# Side-chain preferences of a minibinder against a Labrys DUF3253 protein

A tryptophan on a helix is the most distinctive residue of this site, which lies on a DUF3253 domain-containing protein from Labrys. Around it are small residues, a methionine and several arginines and lysines. The binder is an 86-residue miniprotein. All structures and binding changes described here come from computational prediction rather than laboratory measurement.

Target sequence: MVDKDILEQTALRLITALPVGKTLAPADIAQEIAGKASDQWGPLMQPLRRVAVRLAKEGRLVIYRKGQPADPDDFKGVYRLGPVRMD

Starting binder: SVIERLKEKLKEYLKEEKGYKEVEIEVKAVPTEGGVDLYYIKIIADGRPFSSAQEMPEDADDEDLNLVVREVAKYLQEYFEEEELQ

Predicted starting complex, target first:
Amino acid sequence: MVDKDILEQTALRLITALPVGKTLAPADIAQEIAGKASDQWGPLMQPLRRVAVRLAKEGRLVIYRKGQPADPDDFKGVYRLGPVRMD
Amino acid sequence: SVIERLKEKLKEYLKEEKGYKEVEIEVKAVPTEGGVDLYYIKIIADGRPFSSAQEMPEDADDEDLNLVVREVAKYLQEYFEEEELQ
């Protein structure tokens, strides 16, 4: 079982390493932790979503749906993650 | 169903956009607590196996499904490329 701290740390590390203007799929984070076998990384997807929601509420990343920031309290679909926007 | 729509779109994309000739796809939902739907996707493309997983709602729209299709295909091609290098 992967610790919530590992999920958080990995998510933030990979987001920081993103090229400007890019977003990160949640599966990229899960694979970074558990490798390429989907029976190993698939179980991380649910807890990762919860961690991503927490981080978005703390203002530490942005959840995107269909290219637009999404409300972390009210989304259900396919999503991506990106850095907090700097205006 | 979202499963059949995903299979149709993914098979079409792999064949039409990525050039695979024979594509077989199975998708299975994993029961979860709290209503989050997780799907395991197994693909055999021209005899080469690949597996992925995706969270999505039962009512995912076409835009969400097209994004899933592109991402799964990207991981599939990266995986096959890695097999050839290792």

Each variant is built on, and compared with, the best design so far, called the template. Mutations are always in the binder.

## 1. Val36Thr and Ser52Leu

Val36, on the binder's second strand, grazes the target's Arg49, while Ser52, on the third, brushes its Ser38 and Trp41. It seems that Val36Thr with Ser52Leu is highly unfavorable to predicted binding. No reliable complex emerges, and such light original contacts do not explain why.

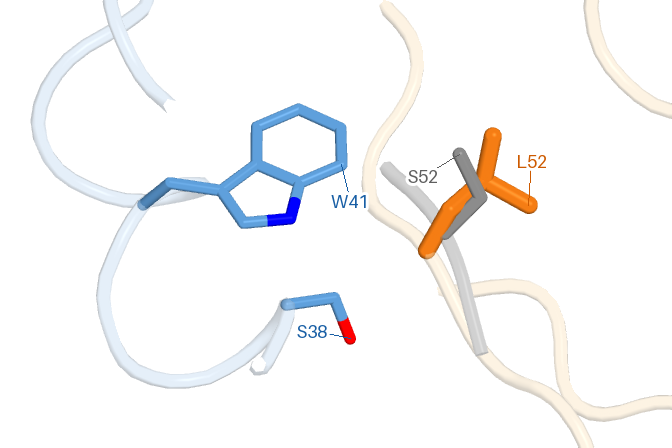
Ser52Leu beside target Ser38 and Trp41, with the old side chain gray, the new one orange and target residues blue. Dashes in these pictures mark polar contacts in a single prediction; some don't hold up in repeat predictions, and the text doesn't count them.

## 2. Leu67Val and Glu71Arg

On the binder's second helix, Leu67 rests against target Val78 and Glu71 forms a salt bridge with target Arg80. When Leu67Val and Glu71Arg enter the binder, predicted affinity falls sharply. The placement becomes uncertain. Valine shortens the hydrophobic reach and arginine sets like charges together, so either could be responsible.

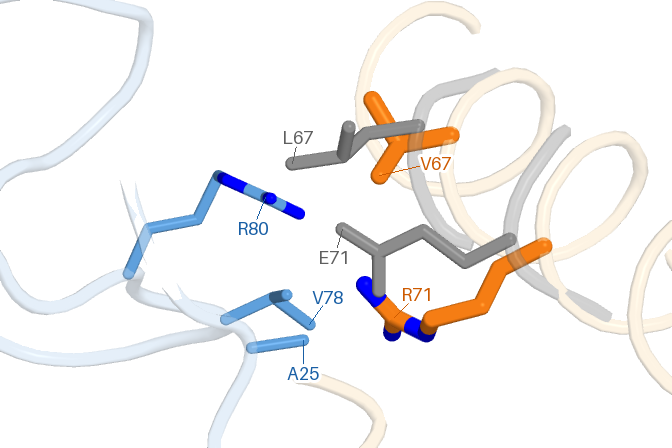
Glu71Arg and Leu67Val with target Ala25, Val78 and Arg80.

## 3. Val36Ser, Leu67Val and Tyr75Thr

Val36 and Leu67 meet target Arg49 and Val78, respectively. Tyr75, on the second helix, covers target Ala27 and Asp28 and hydrogen bonds to Asp28, including its backbone. In silico, affinity with Val36Ser, Leu67Val and Tyr75Thr declines steeply relative to the template. No dependable binding mode remains. All three side chains shrink, and threonine probably cannot place its hydroxyl where tyrosine does.

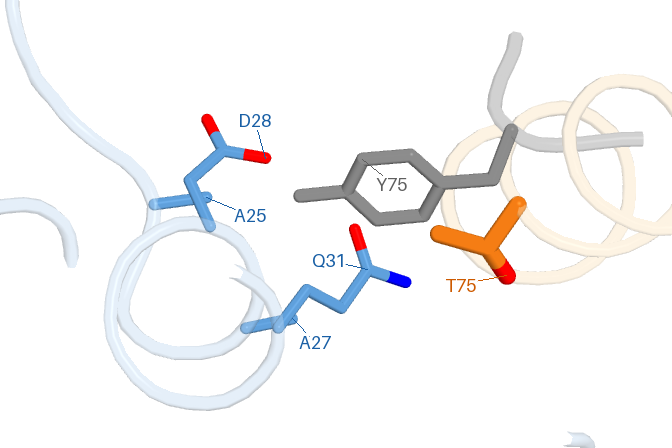
Tyr75Thr with target Ala25, Ala27, Asp28 and Gln31.

## 4. Tyr40Gln and Asp64Leu

Tyr40, on the second strand, lies over target Gly42. Asp64, on the second helix, pairs with target Arg65 and touches Val78. Once Tyr40Gln and Asp64Leu are introduced, the binder is expected to bind far more loosely. Its position is unresolved, perhaps because it gives up both a charge pair and a flat ring suited to the exposed backbone at a glycine.

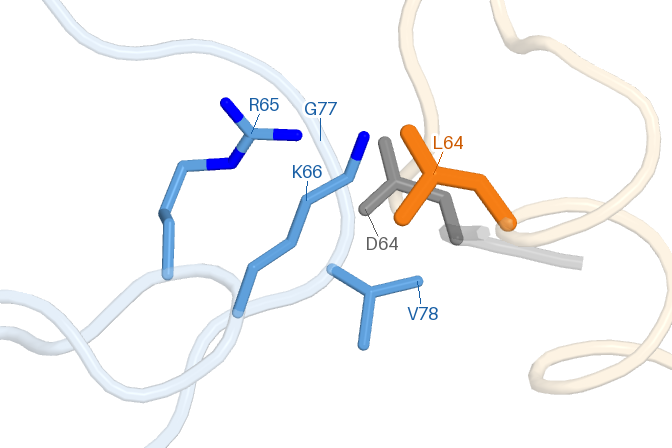
Asp64Leu with target Arg65, Lys66, Gly77 and Val78.

## 5. Leu38Ala and Leu67Gln

Leu38, on the second strand, sits against target Gly42 and Met45, and Leu67 against target Val78. Leu38Ala with Leu67Gln greatly weakens predicted binding. The chains find no convincing fit, plausibly because one nonpolar contact is truncated and the other made polar.

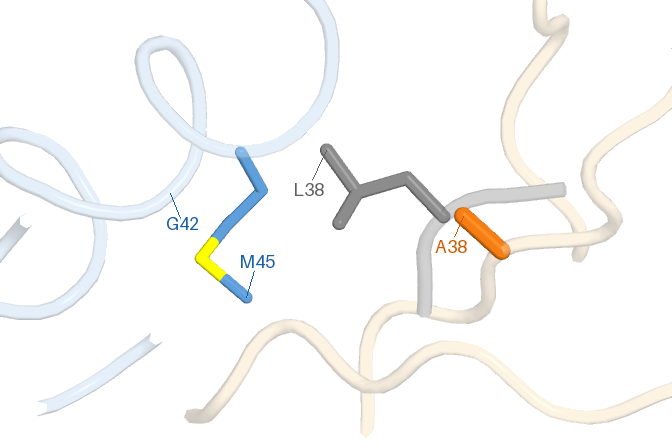
Leu38Ala with target Gly42 and Met45.

## 6. Asp59Tyr and Glu71Arg

Asp59, in a binder loop, skims target Lys76, while Glu71 pairs with target Arg80. Asp59Tyr with Glu71Arg appears strongly unfavorable to computed binding. The docking is unreliable. Two acids disappear beside a basic surface, and this second setback involving Arg71 is consistent with repulsion, although that mutation is never tested alone.

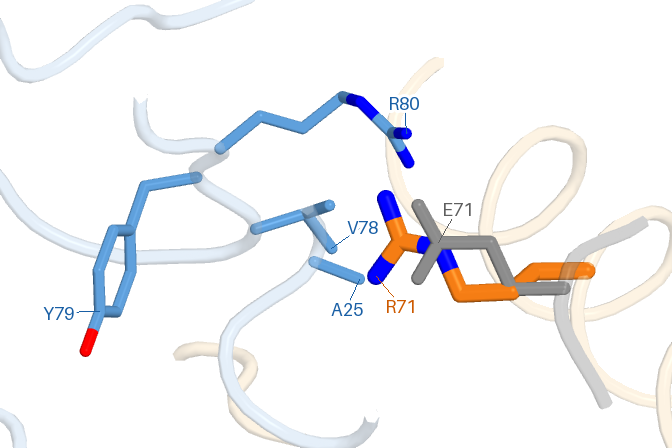
Glu71Arg with target Ala25, Val78, Tyr79 and Arg80.

## 7. Val36Tyr, Glu55Asn and Met56Thr

Val36 lightly contacts target Arg49. On the third strand, Glu55 leans on target Met45 and Met56 grazes target Val78. With Val36Tyr, Glu55Asn and Met56Thr in the binder, predicted affinity drops substantially.

Tyr36 settles against Arg49, but Asn55 leaves Met45 for target Gly77, which Thr56 also brushes. The binder's Asp64 gains a salt bridge to target Lys66 and loses Val78, while its Tyr75 loses the backbone hydrogen bond to target Asp28. Asparagine may be too short and polar to cover Met45.

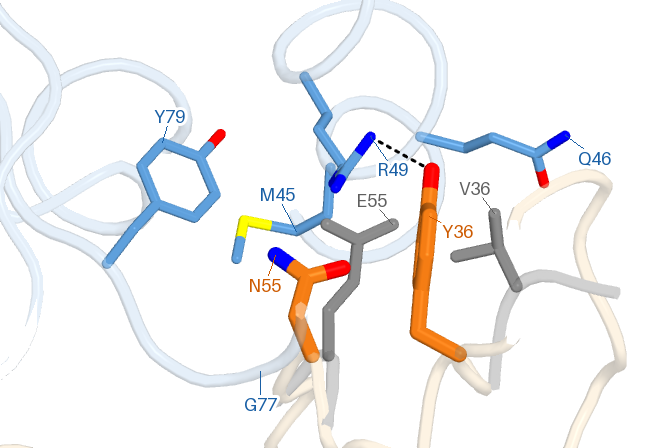
Glu55Asn and Val36Tyr with target Met45, Gln46, Arg49, Gly77 and Tyr79.

## 8. Glu63Gln and Asp64Asn

Glu63 and Asp64, on the second helix, form salt bridges with target Lys66 and Arg65, respectively. In silico, the Glu63Gln and Asp64Asn variant's affinity falls far below the template's. No trustworthy complex is obtained. Because amides preserve shape while removing charge, the pair's negative charge probably matters.

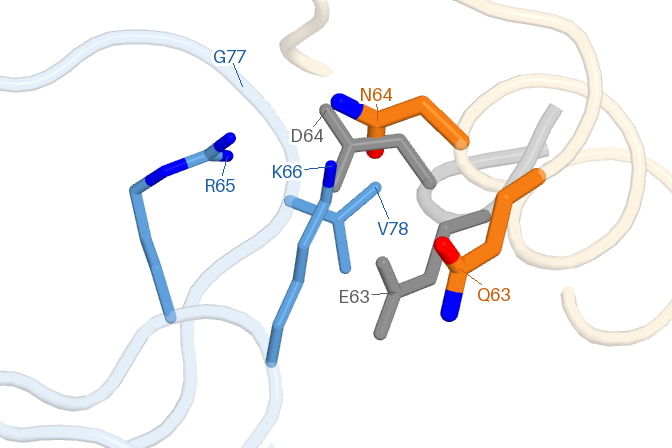
Asp64Asn and Glu63Gln with target Arg65, Lys66, Gly77 and Val78.

## 9. Thr32Gln and Gln54Asn

Thr32, on the first strand, touches target Gln46, and Gln54, on the third, just reaches target Val78. Once Thr32Gln and Gln54Asn are introduced, the binder is predicted to bind more tightly.

Gln32 keeps the Gln46 contact, while Asn54 has no persistent partner. Elsewhere, the binder's Leu67 reaches target Arg80 and its Tyr75 reaches target Gln31. The second helix may seat better, though neither mutation can be credited separately. Both are carried forward in the new template.

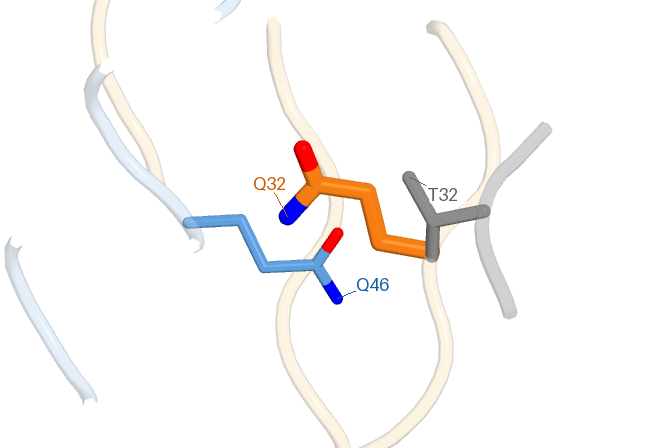
Thr32Gln beside target Gln46.

## 10. Gln32Arg, Ser51Gly and Asp64Tyr

Gln32 contacts target Gln46, Ser51 on the third strand brushes target Ser38, and Asp64 pairs with target Arg65. Together, Gln32Arg, Ser51Gly and Asp64Tyr severely weaken modelled binding. The arrangement is indeterminate. Losing the acid at 64 again is a likely contributor, though added positive charge or a glycine-loosened strand could also hurt.

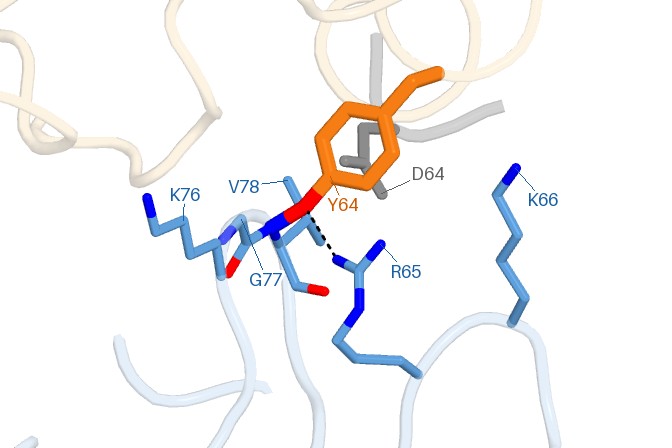
Asp64Tyr with target Arg65, Lys66, Lys76, Gly77 and Val78.

## 11. Gly35Glu, Tyr40Ser and Asp61Gln

In the binder's loops, Gly35 skims target Lys76 and Asp61 forms a salt bridge with target Lys66. Tyr40 covers target Gly42. It seems that Gly35Glu, Tyr40Ser and Asp61Gln are jointly very unfavorable to predicted binding. No clear docking emerges. A ring and a charge pair are removed, and replacing glycine may strain the turn.

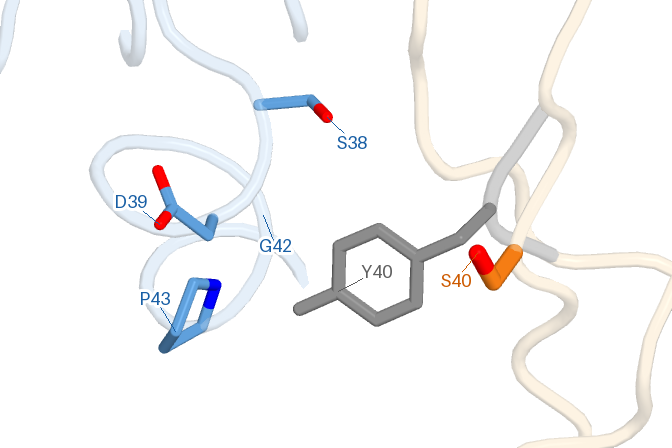
Tyr40Ser with target Ser38, Asp39, Gly42 and Pro43.

## 12. Ala53Met and Glu55Leu

On the third strand, Ala53 nestles against target Trp41 and Glu55 against target Met45. When Ala53Met and Glu55Leu enter the template, computed affinity falls markedly.

Met53 moves to target Gly42 and Pro43, and Leu55 to target Arg49. The binder's Ser51 gains a backbone hydrogen bond to target Ser38, but its Leu38 loses Gly42 and Met45, and its Val36 loses a contact with Arg49. The longer methionine may pry the sheet from the target helix.

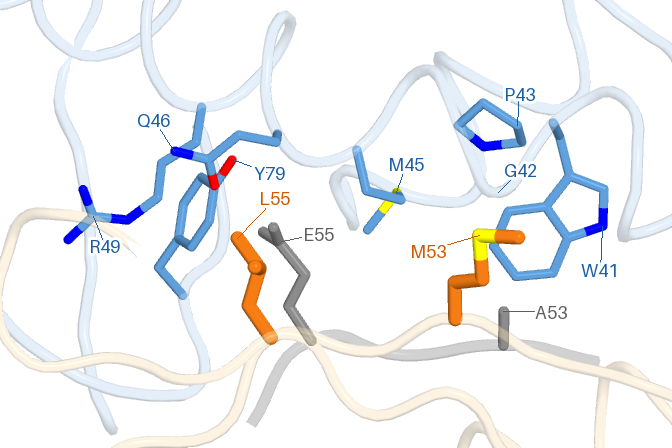
Glu55Leu and Ala53Met with target Trp41, Gly42, Pro43, Met45, Gln46, Arg49 and Tyr79.

## 13. Glu55Asp and Leu67Tyr

Glu55 lies against target Met45, and Leu67 against target Val78 and Arg80. In silico, affinity with Glu55Asp and Leu67Tyr declines greatly relative to the template. The binder cannot be placed with confidence. Aspartate offers methionine less nonpolar surface, while tyrosine may crowd the space that leucine fills.

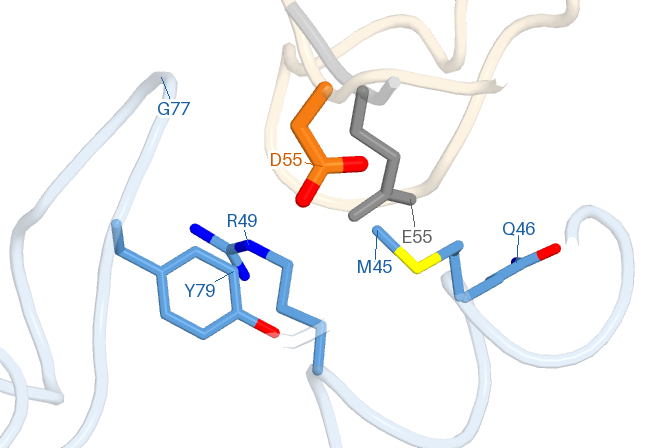
Glu55Asp with target Met45, Gln46, Arg49, Gly77 and Tyr79.

## 14. Gly34Asp and Ala53Met

Gly34, in a loop, has no lasting target contact, and Ala53 abuts target Trp41. Once Gly34Asp and Ala53Met are introduced, the binder is expected to hold the target much more loosely.

The binder shifts, with Asp34 grazing target Arg50 and Met53 lying on target Gly42. Its Ser51 gains hydrogen bonds to target Ser38 and its Glu55 reaches target Arg49. However, its Leu38 and Tyr40 both lose Gly42, and Leu38 also loses target Met45. Both Met53 variants thus dislodge Leu38, suggesting that this position has little spare room.

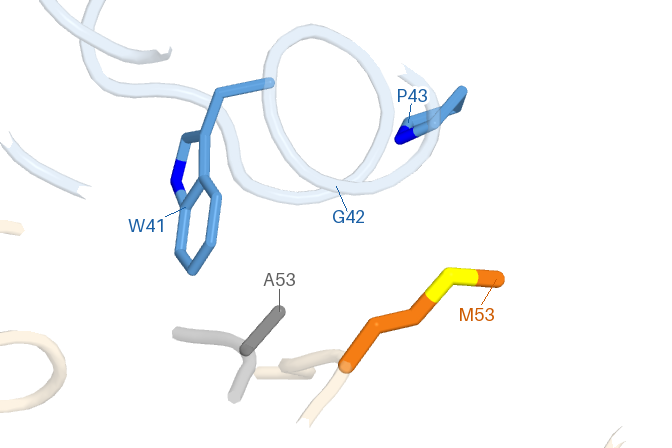
Ala53Met with target Trp41, Gly42 and Pro43.

## 15. Gln32Pro, Glu33Leu and Tyr75Arg

On the first strand, Gln32 contacts target Gln46 and Glu33 brushes it. Tyr75 covers target Ala27, Asp28 and Gln31. Gln32Pro, Glu33Leu and Tyr75Arg together weaken predicted binding considerably.

Pro32 and Leu33 only skim Gln46, with Leu33 also grazing target Arg50. Arg75 hardly reaches Ala27 and Gln31 and makes no bond to Asp28, despite its opposite charge. The binder's Val36 gains a backbone hydrogen bond to Gln46, but its Leu67 and Val68 lose target Arg80 and Val78, respectively. Charge apparently cannot replace the tyrosine's ring and hydroxyl, though proline may also distort the strand.

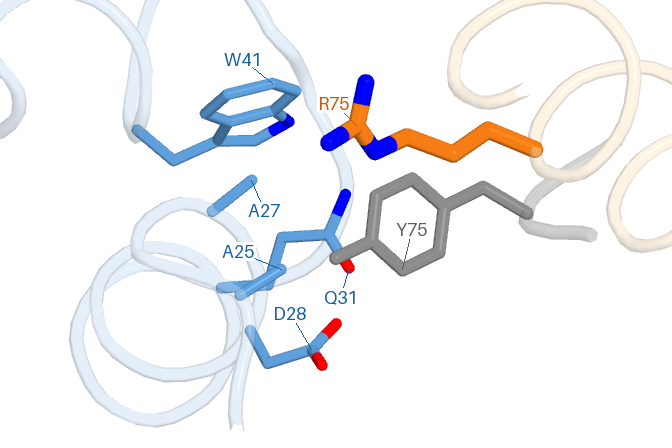
Tyr75Arg with target Ala25, Ala27, Asp28, Gln31 and Trp41.

## 16. Val36Leu, Glu55Leu and Met56Phe

In the template, Val36 rests on target Arg49, Glu55 lies on target Met45, and Met56 grazes target Val78. It seems that Val36Leu, Glu55Leu and Met56Phe are together favorable to predicted binding.

Leu36 retains Arg49, Leu55 spans target Met45, Gln46 and Arg49, and Phe56 has no consistent partner. The gain comes even though the binder's Leu67 and Glu71 lose target Arg80 and its Val68 loses Val78. The leucines plausibly suit the methionine and the arginine's hydrocarbon stem. Leu55 also appeared in variant 12, which further implicates Met53 in that decline. All three mutations are kept.

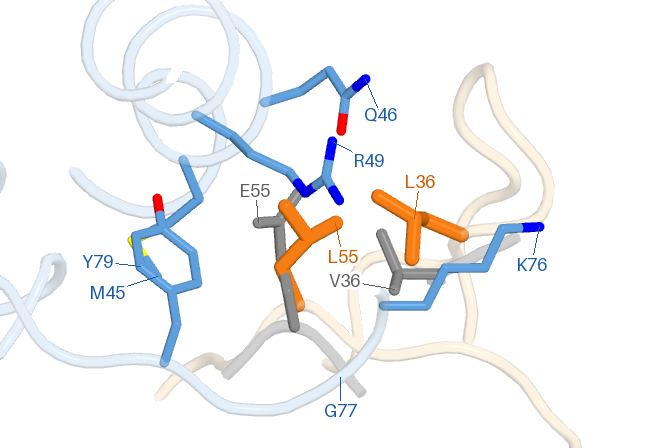
Glu55Leu and Val36Leu with target Met45, Gln46, Arg49, Lys76, Gly77 and Tyr79.

## The final design and what the target favors

Variant 16 is the best design, combining Thr32Gln, Val36Leu, Gln54Asn, Glu55Leu and Met56Phe. Its interface is confidently modelled, and its predicted binding is far better than the starting binder's.

Final binder: SVIERLKEKLKEYLKEEKGYKEVEIEVKAVPQEGGLDLYYIKIIADGRPFSSANLFPEDADDEDLNLVVREVAKYLQEYFEEEELQ

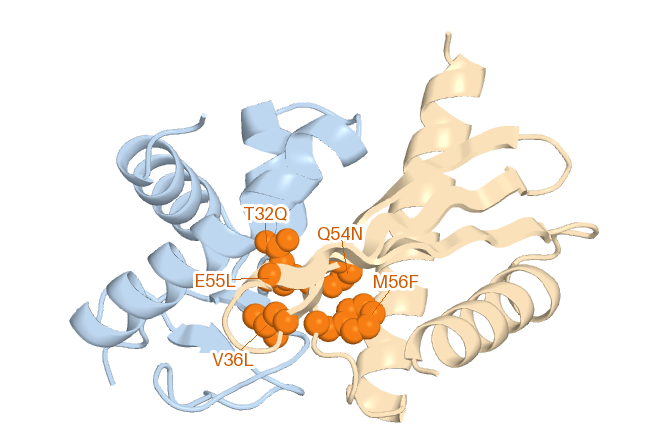
The whole final complex, with the target pale blue, the binder pale orange and side chains that differ from the start as orange spheres.

Because every variant combines mutations, the preferences at single positions remain inferences. Against the target helix bearing Trp41, Gly42, Met45 and Arg49, the predictions favor a close, largely nonpolar sheet: leucines at binder positions 36, 38 and 55, tyrosine at 40 and a small alanine at 53. At its edge, the binder's Gln32 and Glu33 meet target Gln46, Glu33 pairs with target Arg50, and the Gly34 backbone hydrogen bonds to target Lys76.

On and just before the binder's second helix, the predictions favor acids at 61, 63 and 64 for target Lys66 and Arg65, leucine at 67 for target Val78, and tyrosine at 75 for target Ala27 and Asp28. The salt bridge from binder Glu71 appears dispensable, although arginine there fares poorly in both combinations. The predictions argue against adding bulk at 53, placing short polar residues at 55, neutralizing the acidic cluster, or replacing Leu38, Tyr40, Leu67 or Tyr75.